# Side-chain substitutions in a minibinder against the Sco4008 C-terminal domain-containing protein

The target was the *Streptomyces* HTH-type transcriptional repressor Sco4008 C-terminal domain-containing protein.

Target sequence: MPGYAGRVHDCFTDHPERFRLMSWGQLELGAGGSLPDDTFRESVTRKIEQIRDAQKAGHLDAHWAPVDILVLIHQIATAWAAQPDLLPPHGEGRATFLAARRAAIVAAVERLFPATTN

Starting binder: SEYGGNPFLSMLINRVKRYKKEGKEKELNRLIKSFLNPLKELIKEAKDPDDIEYYKDLYKLAKTNFDDKKIKKFLKKYEHHPLSEFFKLVY

Structure prediction before any mutation:
């Protein structure tokens, strides 16, 4: 799960405009009342099954419901994409700042959802 | 899967098809218009030419009200595009 959080952060660091499209989809498609029945349900189910399998194998904390892990990690991983006004200006220092934020995100996920197996 | 495993396109196209079936033309026109606006901004903001091409073709597709033949052509062209993987990752 820390790897997933890092990859999500990297996507929005490298392509910050993509957050606009994700946000549009959440606001306009999520409010429709009908259940998403196709690929979205498959994607969520697949991610939940991966989390559940990791919990059963002792690689991930089993105290959390898989859906709670998925939702929380997504929020943590997109934290800086949602806060463009807090980023330093483009140029020197921005890449270093974002790398430090990536490390903090990975560390936060590791602390919240640790492995339980030695 | 029906839309190349792209959950964003699946949700959007299924919403469009539902509005067409139910005769909700006002809701359909509002949805398409609201989708086209962020796409115009993404085309301006994106720096990767491959992403710009994707957004332009998606814009054209949306202007056809997601015609079934045009959907298949779009999915074949962009099957391995990083934006298709991005949607799988975040959705």
């Amino acid at each position: 799960m820390p790897g997933y959080a890092g990859r999500v952060h990297d996507c929005f660091t490298d392509h910050p405009e993509r957050f606009r499209l994700m946000s549009w989809g959440q606001l306009e498609l999520g409010a429709g009342g009908s259940l998403p029945d196709d690929t979205f349900r498959e994607s969520v189910t697949r991610k939940i099954e991966q989390i559940r399998d990791a919990q059963k194998a002792g690689h991930l904390d089993a105290h959390w419901a898989p859906v709670d892990i998925l939702v929380l990690i997504h929020q943590i991983a997109t934290a800086w994409a949602a806060q463009p006004d807090l980023l330093p200006p483009h140029g020197e220092g921005r890449a270093t700042f974002l790398a430090a934020r990536r490390a903090a995100i990975v560390a936060a996920v590791e602390r919240l959802f640790p492995a339980t197996t030695n | 899967s029906e839309y190349g495993g792209n959950p964003f396109l699946s949700m959007l196209i299924n919403r469009v098809k539902r509005y067409k079936k139910e005769g909700k033309e006002k809701e359909l026109n509002r949805l398409i218009k609201s989708f086209l606006n962020p796409l115009k901004e993404l085309i301006k903001e994106a720096k990767d030419p491959d992403d710009i091409e994707y957004y332009k073709d998606l814009y054209k597709l949306a202007k056809t009200n997601f015609d079934d033949k045009k959907i298949k052509k779009f999915l074949k062209k962009y099957e391995h595009h990083p934006l298709s993987e991005f949607f799988k990752l975040v959705y």

All structures and binding outcomes here were computed, and none was measured in an experiment.

## 1. K88->Y

With K88->Y in the binder's fifth helix, predicted binding stayed put. The lysine's backbone had hydrogen-bonded to target K47, whereas tyrosine rested against target K47 and H74. The binder also shifted, trading contacts elsewhere, so gains and losses may have cancelled. The starting design remained the current lead.

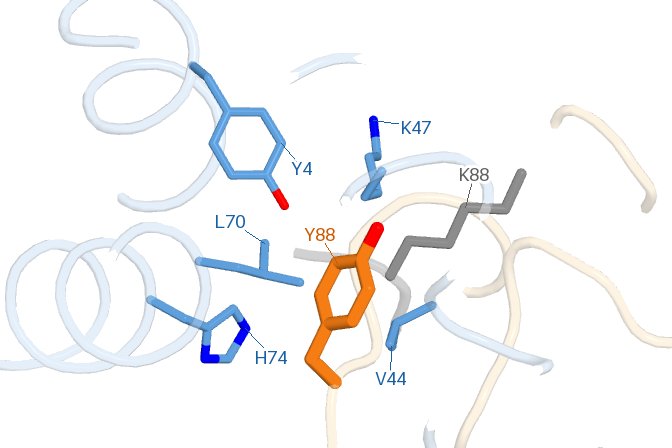
K88->Y with the old binder laid onto the new pose, showing the old side chain in gray, the new in orange, and target Y4, V44, K47, L70 and H74 in blue. The close-ups each come from a single predicted structure, whose polar contacts are dashed; the text goes by what most predictions agree on, which may be fewer bonds.

## 2. S1->I

S1->I was flagged in the prediction as probably looser than the current lead. Serine, in the binder's N-terminal loop, had grazed target T39 and E42, while isoleucine brushed only T39. Such faint contacts did not readily explain the decline.

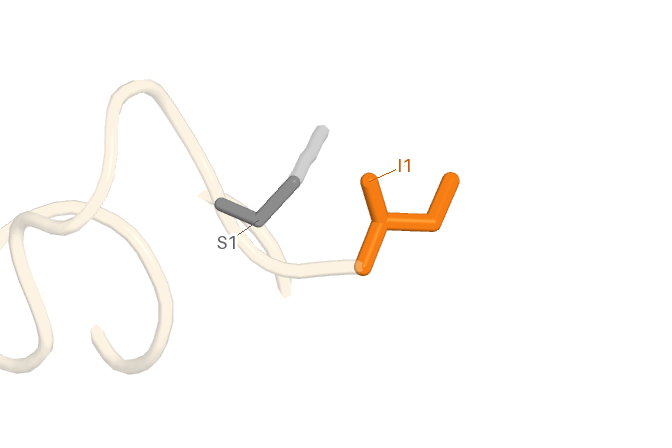
S1->I, with no target residue near enough to draw.

## 3. K88->L

The takeaway for K88->L was that modelled binding held steady. The backbone hydrogen bond to target K47 disappeared, leucine only skimmed target V44, and the pose shifted again. Lysine thus seemed dispensable, but replacing it brought no advantage, so it stayed.

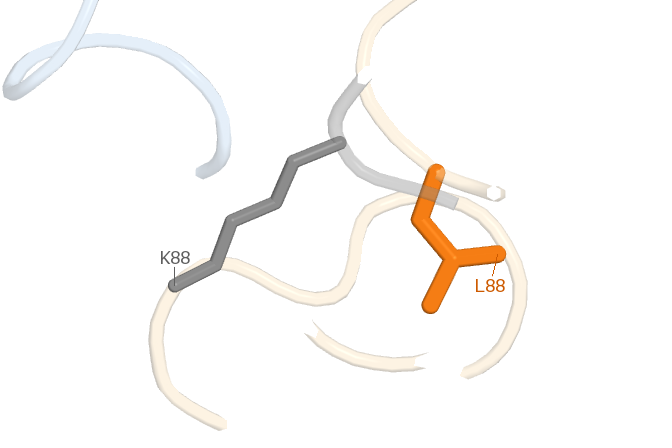
K88->L with the old binder laid onto the new pose and no target residue near enough to draw.

## 4. G5->H

When G5->H was made, predicted binding stayed about the same. Glycine, in the loop before the binder's first helix, had lightly touched target T39. Histidine found no lasting partner, so its ring apparently added nothing, and it was not kept.

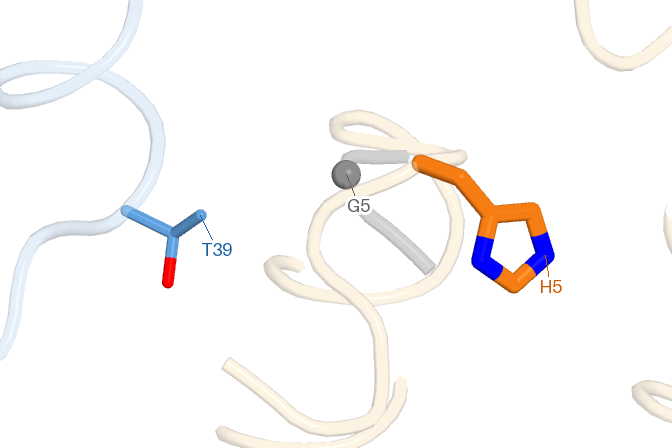
G5->H beside target T39.

## 5. F8->V

The prediction marked F8->V as probably looser than the current lead. In the binder's first helix, phenylalanine had lain against target L21, W24 and L29. Valine met target L21, M22, W24 and G25 but missed L29. A small, branched side chain probably covered this hydrophobic patch less fully than the ring had.

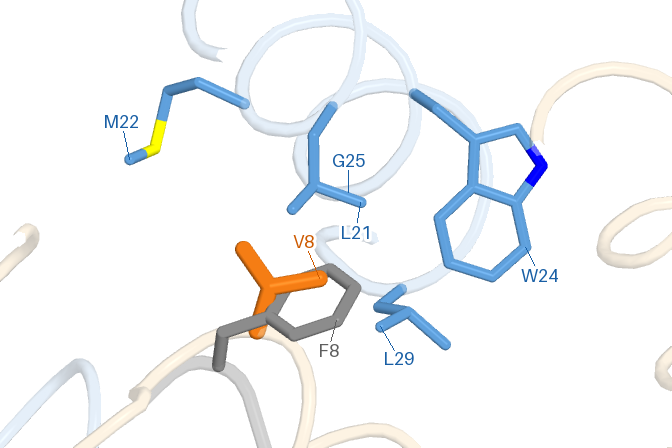
F8->V among target L21, M22, W24, G25 and L29.

## 6. E41->I

For E41->I, the verdict was that predicted binding improved. Both side chains leaned on target R20 from the binder's second helix. Binder F35 gained contact with target L21, while binder E45 lost its salt bridge to target R20. Arginine has a hydrocarbon stem beneath its charged tip, which isoleucine may have suited better than glutamate did. This mutant became the current lead.

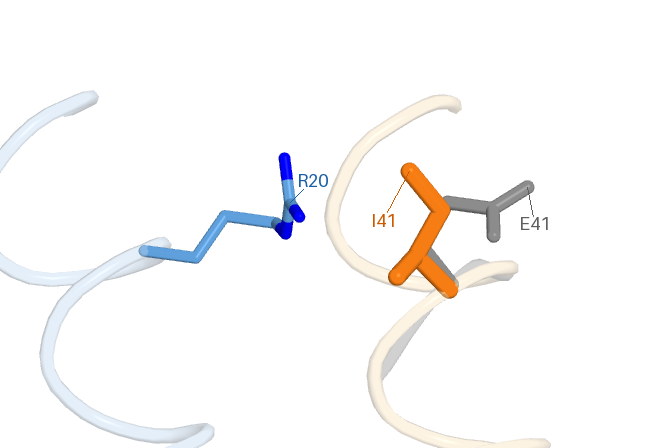
E41->I beside target R20.

## 7. L89->Q

With L89->Q, predicted binding went down sharply. Leucine, in the binder's fifth helix, had nestled against target Y4 and V8, its backbone hydrogen-bonding to Y4 and K47. Glutamine retained only the backbone bond to Y4. Its polar amide was probably a poor replacement for hydrocarbon on this surface.

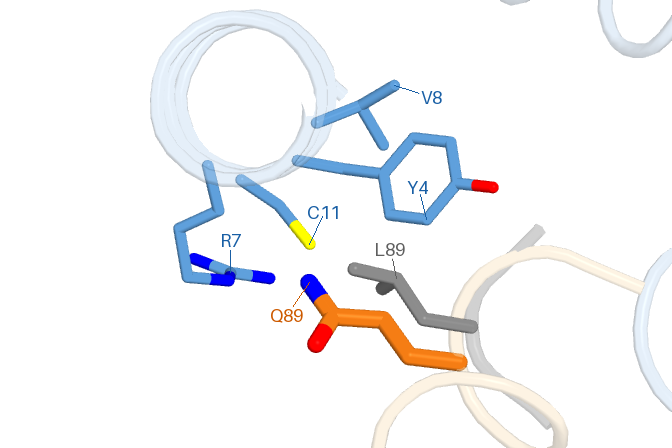
L89->Q near target Y4, R7, V8 and C11.

## 8. L83->G

L83->G was flagged as probably far looser than the current lead in the model. Leucine had reached from the binder's fifth helix to target R18, whereas glycine made no persistent contact. Besides removing that packing, glycine may have weakened the helix, since its flexible backbone favors unfolding.

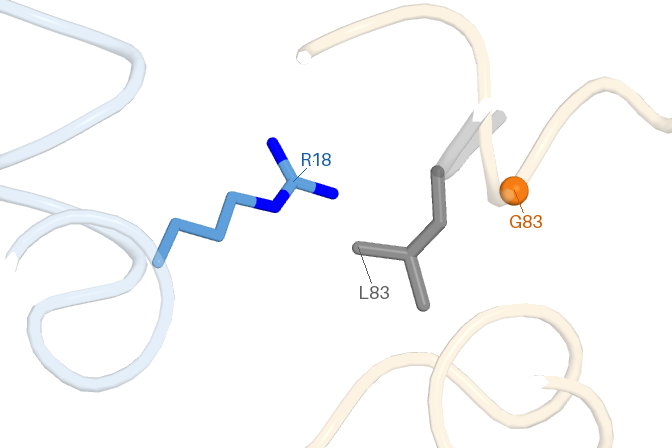
L83->G beside target R18.

## 9. P82->S

The takeaway for P82->S was that computed binding improved. Proline, in the binder's fifth helix, had had no stable target partner, but serine hydrogen-bonded to target R18. Elsewhere, binder S10 and the backbone of binder M11 gained hydrogen bonds to target T39 and D37, respectively, and binder E45 regained its salt bridge. These polar links plausibly contributed. The mutant became the current lead, carrying E41->I with it.

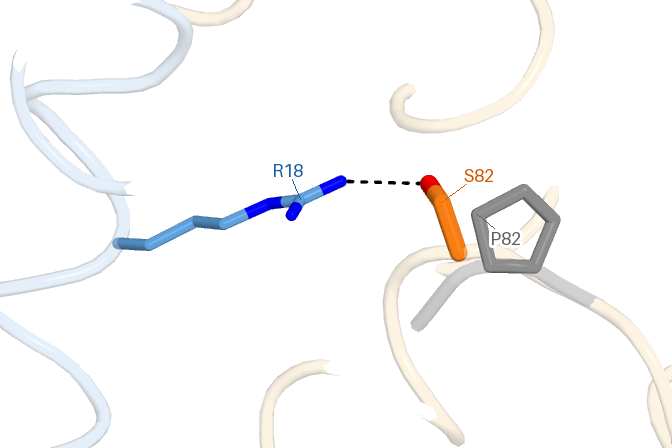
P82->S beside target R18.

## 10. L12->E

Once L12->E was made, predicted binding fell steeply. Leucine in the binder's first helix had sat against target W24 and L29. The mutant could not be placed reliably on the target, so its contacts were unknown. The cost of burying a charge against hydrophobic side chains was a likely cause.

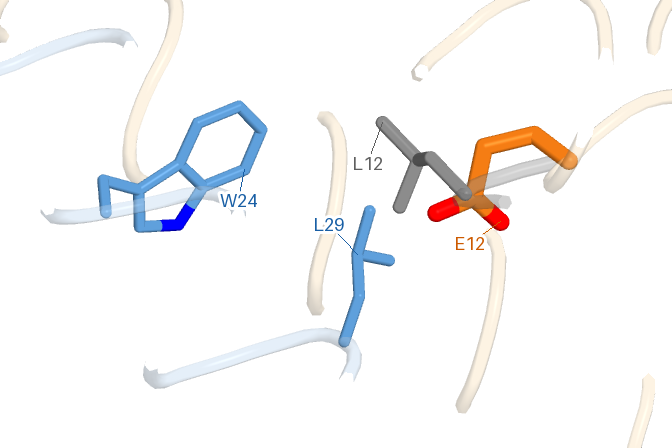
L12->E with target W24 and L29.

## 11. K88->F

The model flagged K88->F as probably looser than the current lead. Phenylalanine kept the backbone hydrogen bond to target K47 and added packing and a backbone bond with target S43. However, binder L89 lost its own backbone bond to K47, which may have outweighed those gains.

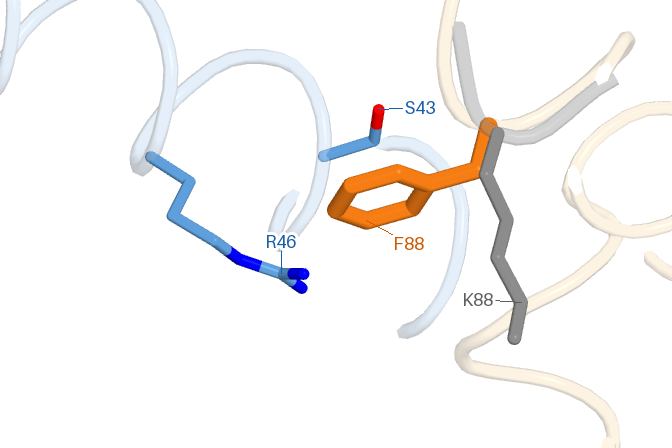
K88->F near target S43 and R46.

## 12. L89->Y

For L89->Y, the upshot was that predicted binding deteriorated. Tyrosine preserved leucine's contacts with target Y4, R7 and V8, reached C11 and hydrogen-bonded to R7, but the backbone bond to K47 vanished. Binder S82 also let go of target R18. Together with the glutamine mutant, this suggested a site suited to a hydrophobic side chain of leucine's size.

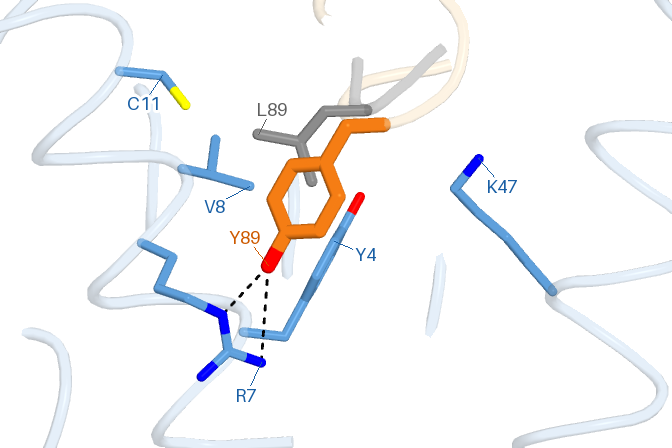
L89->Y among target Y4, R7, V8, C11 and K47.

## 13. F8->P

With F8->P, expected binding dropped a long way. Phenylalanine had spanned target L21, W24, G25 and L29, whereas proline scarcely reached L29. Proline also lacks the amide hydrogen used in helical hydrogen bonds and may have disturbed the binder's first helix. As with valine, losing the ring appeared costly.

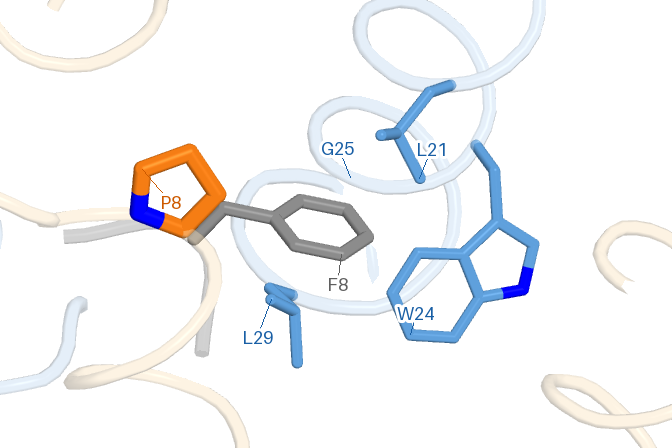
F8->P near target L21, W24, G25 and L29.

## 14. A46->Y

A46->Y came out of the prediction as probably much looser than the current lead. Alanine, in the loop after the binder's second helix, had touched target E17. Tyrosine kept that contact and hydrogen-bonded to target H15. Yet binder F8 lost target G25 and L29, and binder P38 lost target R20, suggesting that the added bulk pried other parts of the interface apart.

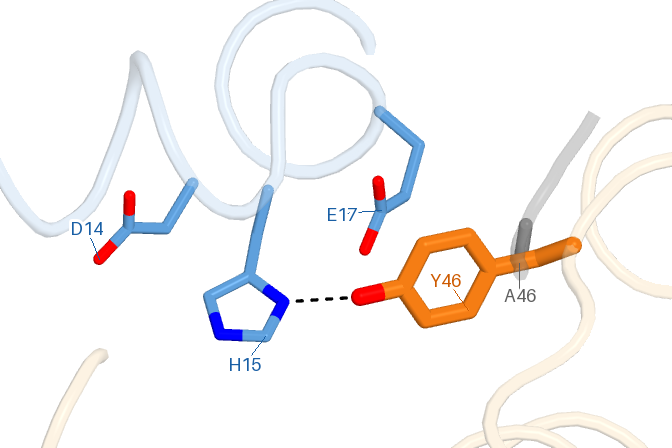
A46->Y near target D14, H15 and E17.

## 15. P7->I

The takeaway for P7->I was that modelled binding improved. Proline in the binder's first helix had contacted target F40, while isoleucine covered both T39 and F40. Binder F87 also gained target M22, although binder E45 lost its salt bridge again. Broader nonpolar packing was a plausible explanation. This mutant became the current lead, retaining E41->I and P82->S.

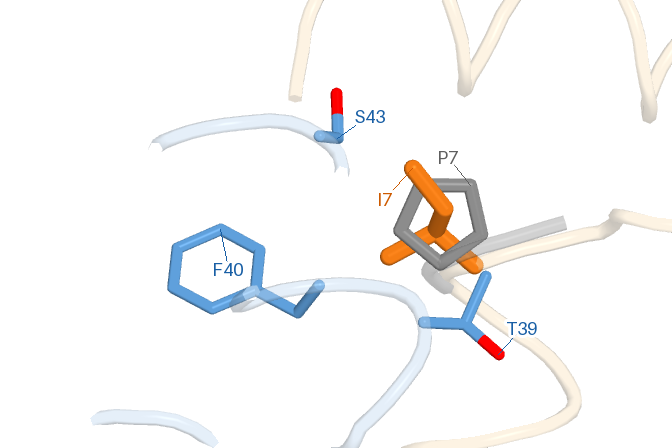
P7->I near target T39, F40 and S43.

## 16. L12->E

When L12->E was made in the updated lead, predicted binding went down drastically. Leucine had still rested on target W24 and L29, and the glutamate mutant again yielded no trustworthy arrangement of the complex. Isoleucine at binder position 7 evidently could not compensate.

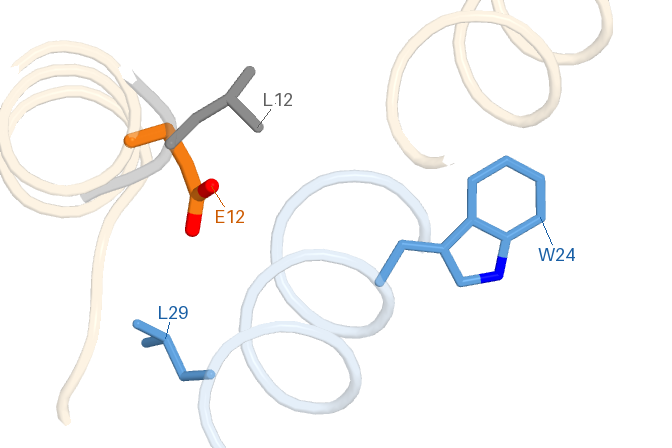
L12->E with target W24 and L29.

## 17. Y91->F

Y91->F was flagged by the prediction as probably looser than the current lead. The binder's C-terminal tyrosine had lain against target M22, Q26 and F40 and hydrogen-bonded to the backbones of M22 and Q26. Of these, phenylalanine kept only the packing against M22, while its backbone bonded to target S43 and K47. The hydroxyl had probably anchored the ring, and tyrosine was retained.

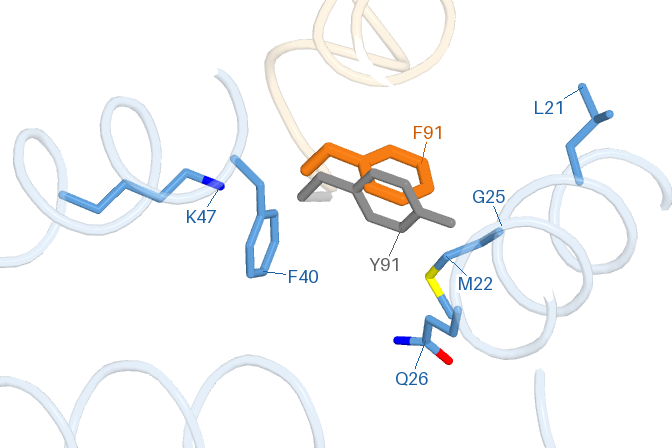
Y91->F among target L21, M22, G25, Q26, F40 and K47.

## The final design and what the predictions favored

The best design combined P7->I, E41->I and P82->S. Its interface was modelled with confidence, and it was predicted to bind far better than the starting binder.

Final binder: SEYGGNIFLSMLINRVKRYKKEGKEKELNRLIKSFLNPLKILIKEAKDPDDIEYYKDLYKLAKTNFDDKKIKKFLKKYEHHSLSEFFKLVY

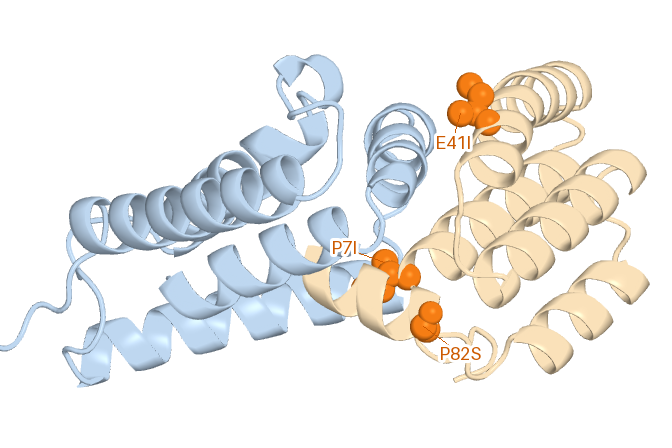
The whole final complex, with the target in pale blue, the binder in pale orange and the side chains that differ from the start as orange spheres.

The predictions favored hydrophobic coverage of target L21, W24 and L29, supplied by an aromatic ring at binder position 8 and leucine at 12. They also preferred isoleucine at binder position 7, against target T39 and F40, and at 41, against target R20.

Toward the binder's C-terminus, they favored a small hydrogen-bonding serine at 82 and leucine at 83, both meeting target R18. Binder position 89 did best with leucine against target Y4 and V8, and 91 with tyrosine, whose hydroxyl could reach the target backbone. Binder position 5 tolerated histidine, and 88 tolerated tyrosine or leucine, though not phenylalanine.

The binder changes they disfavored were a negative charge at 12, smaller side chains at 8 or 83, a polar or larger one at 89, bulk at 46 and, for unclear reasons, isoleucine at 1. The salt bridge from binder E45 to target R20 came and went without tracking the outcomes, and new hydrogen bonds at binder positions 46, 88 and 89 did not pay off when established contacts were lost alongside them.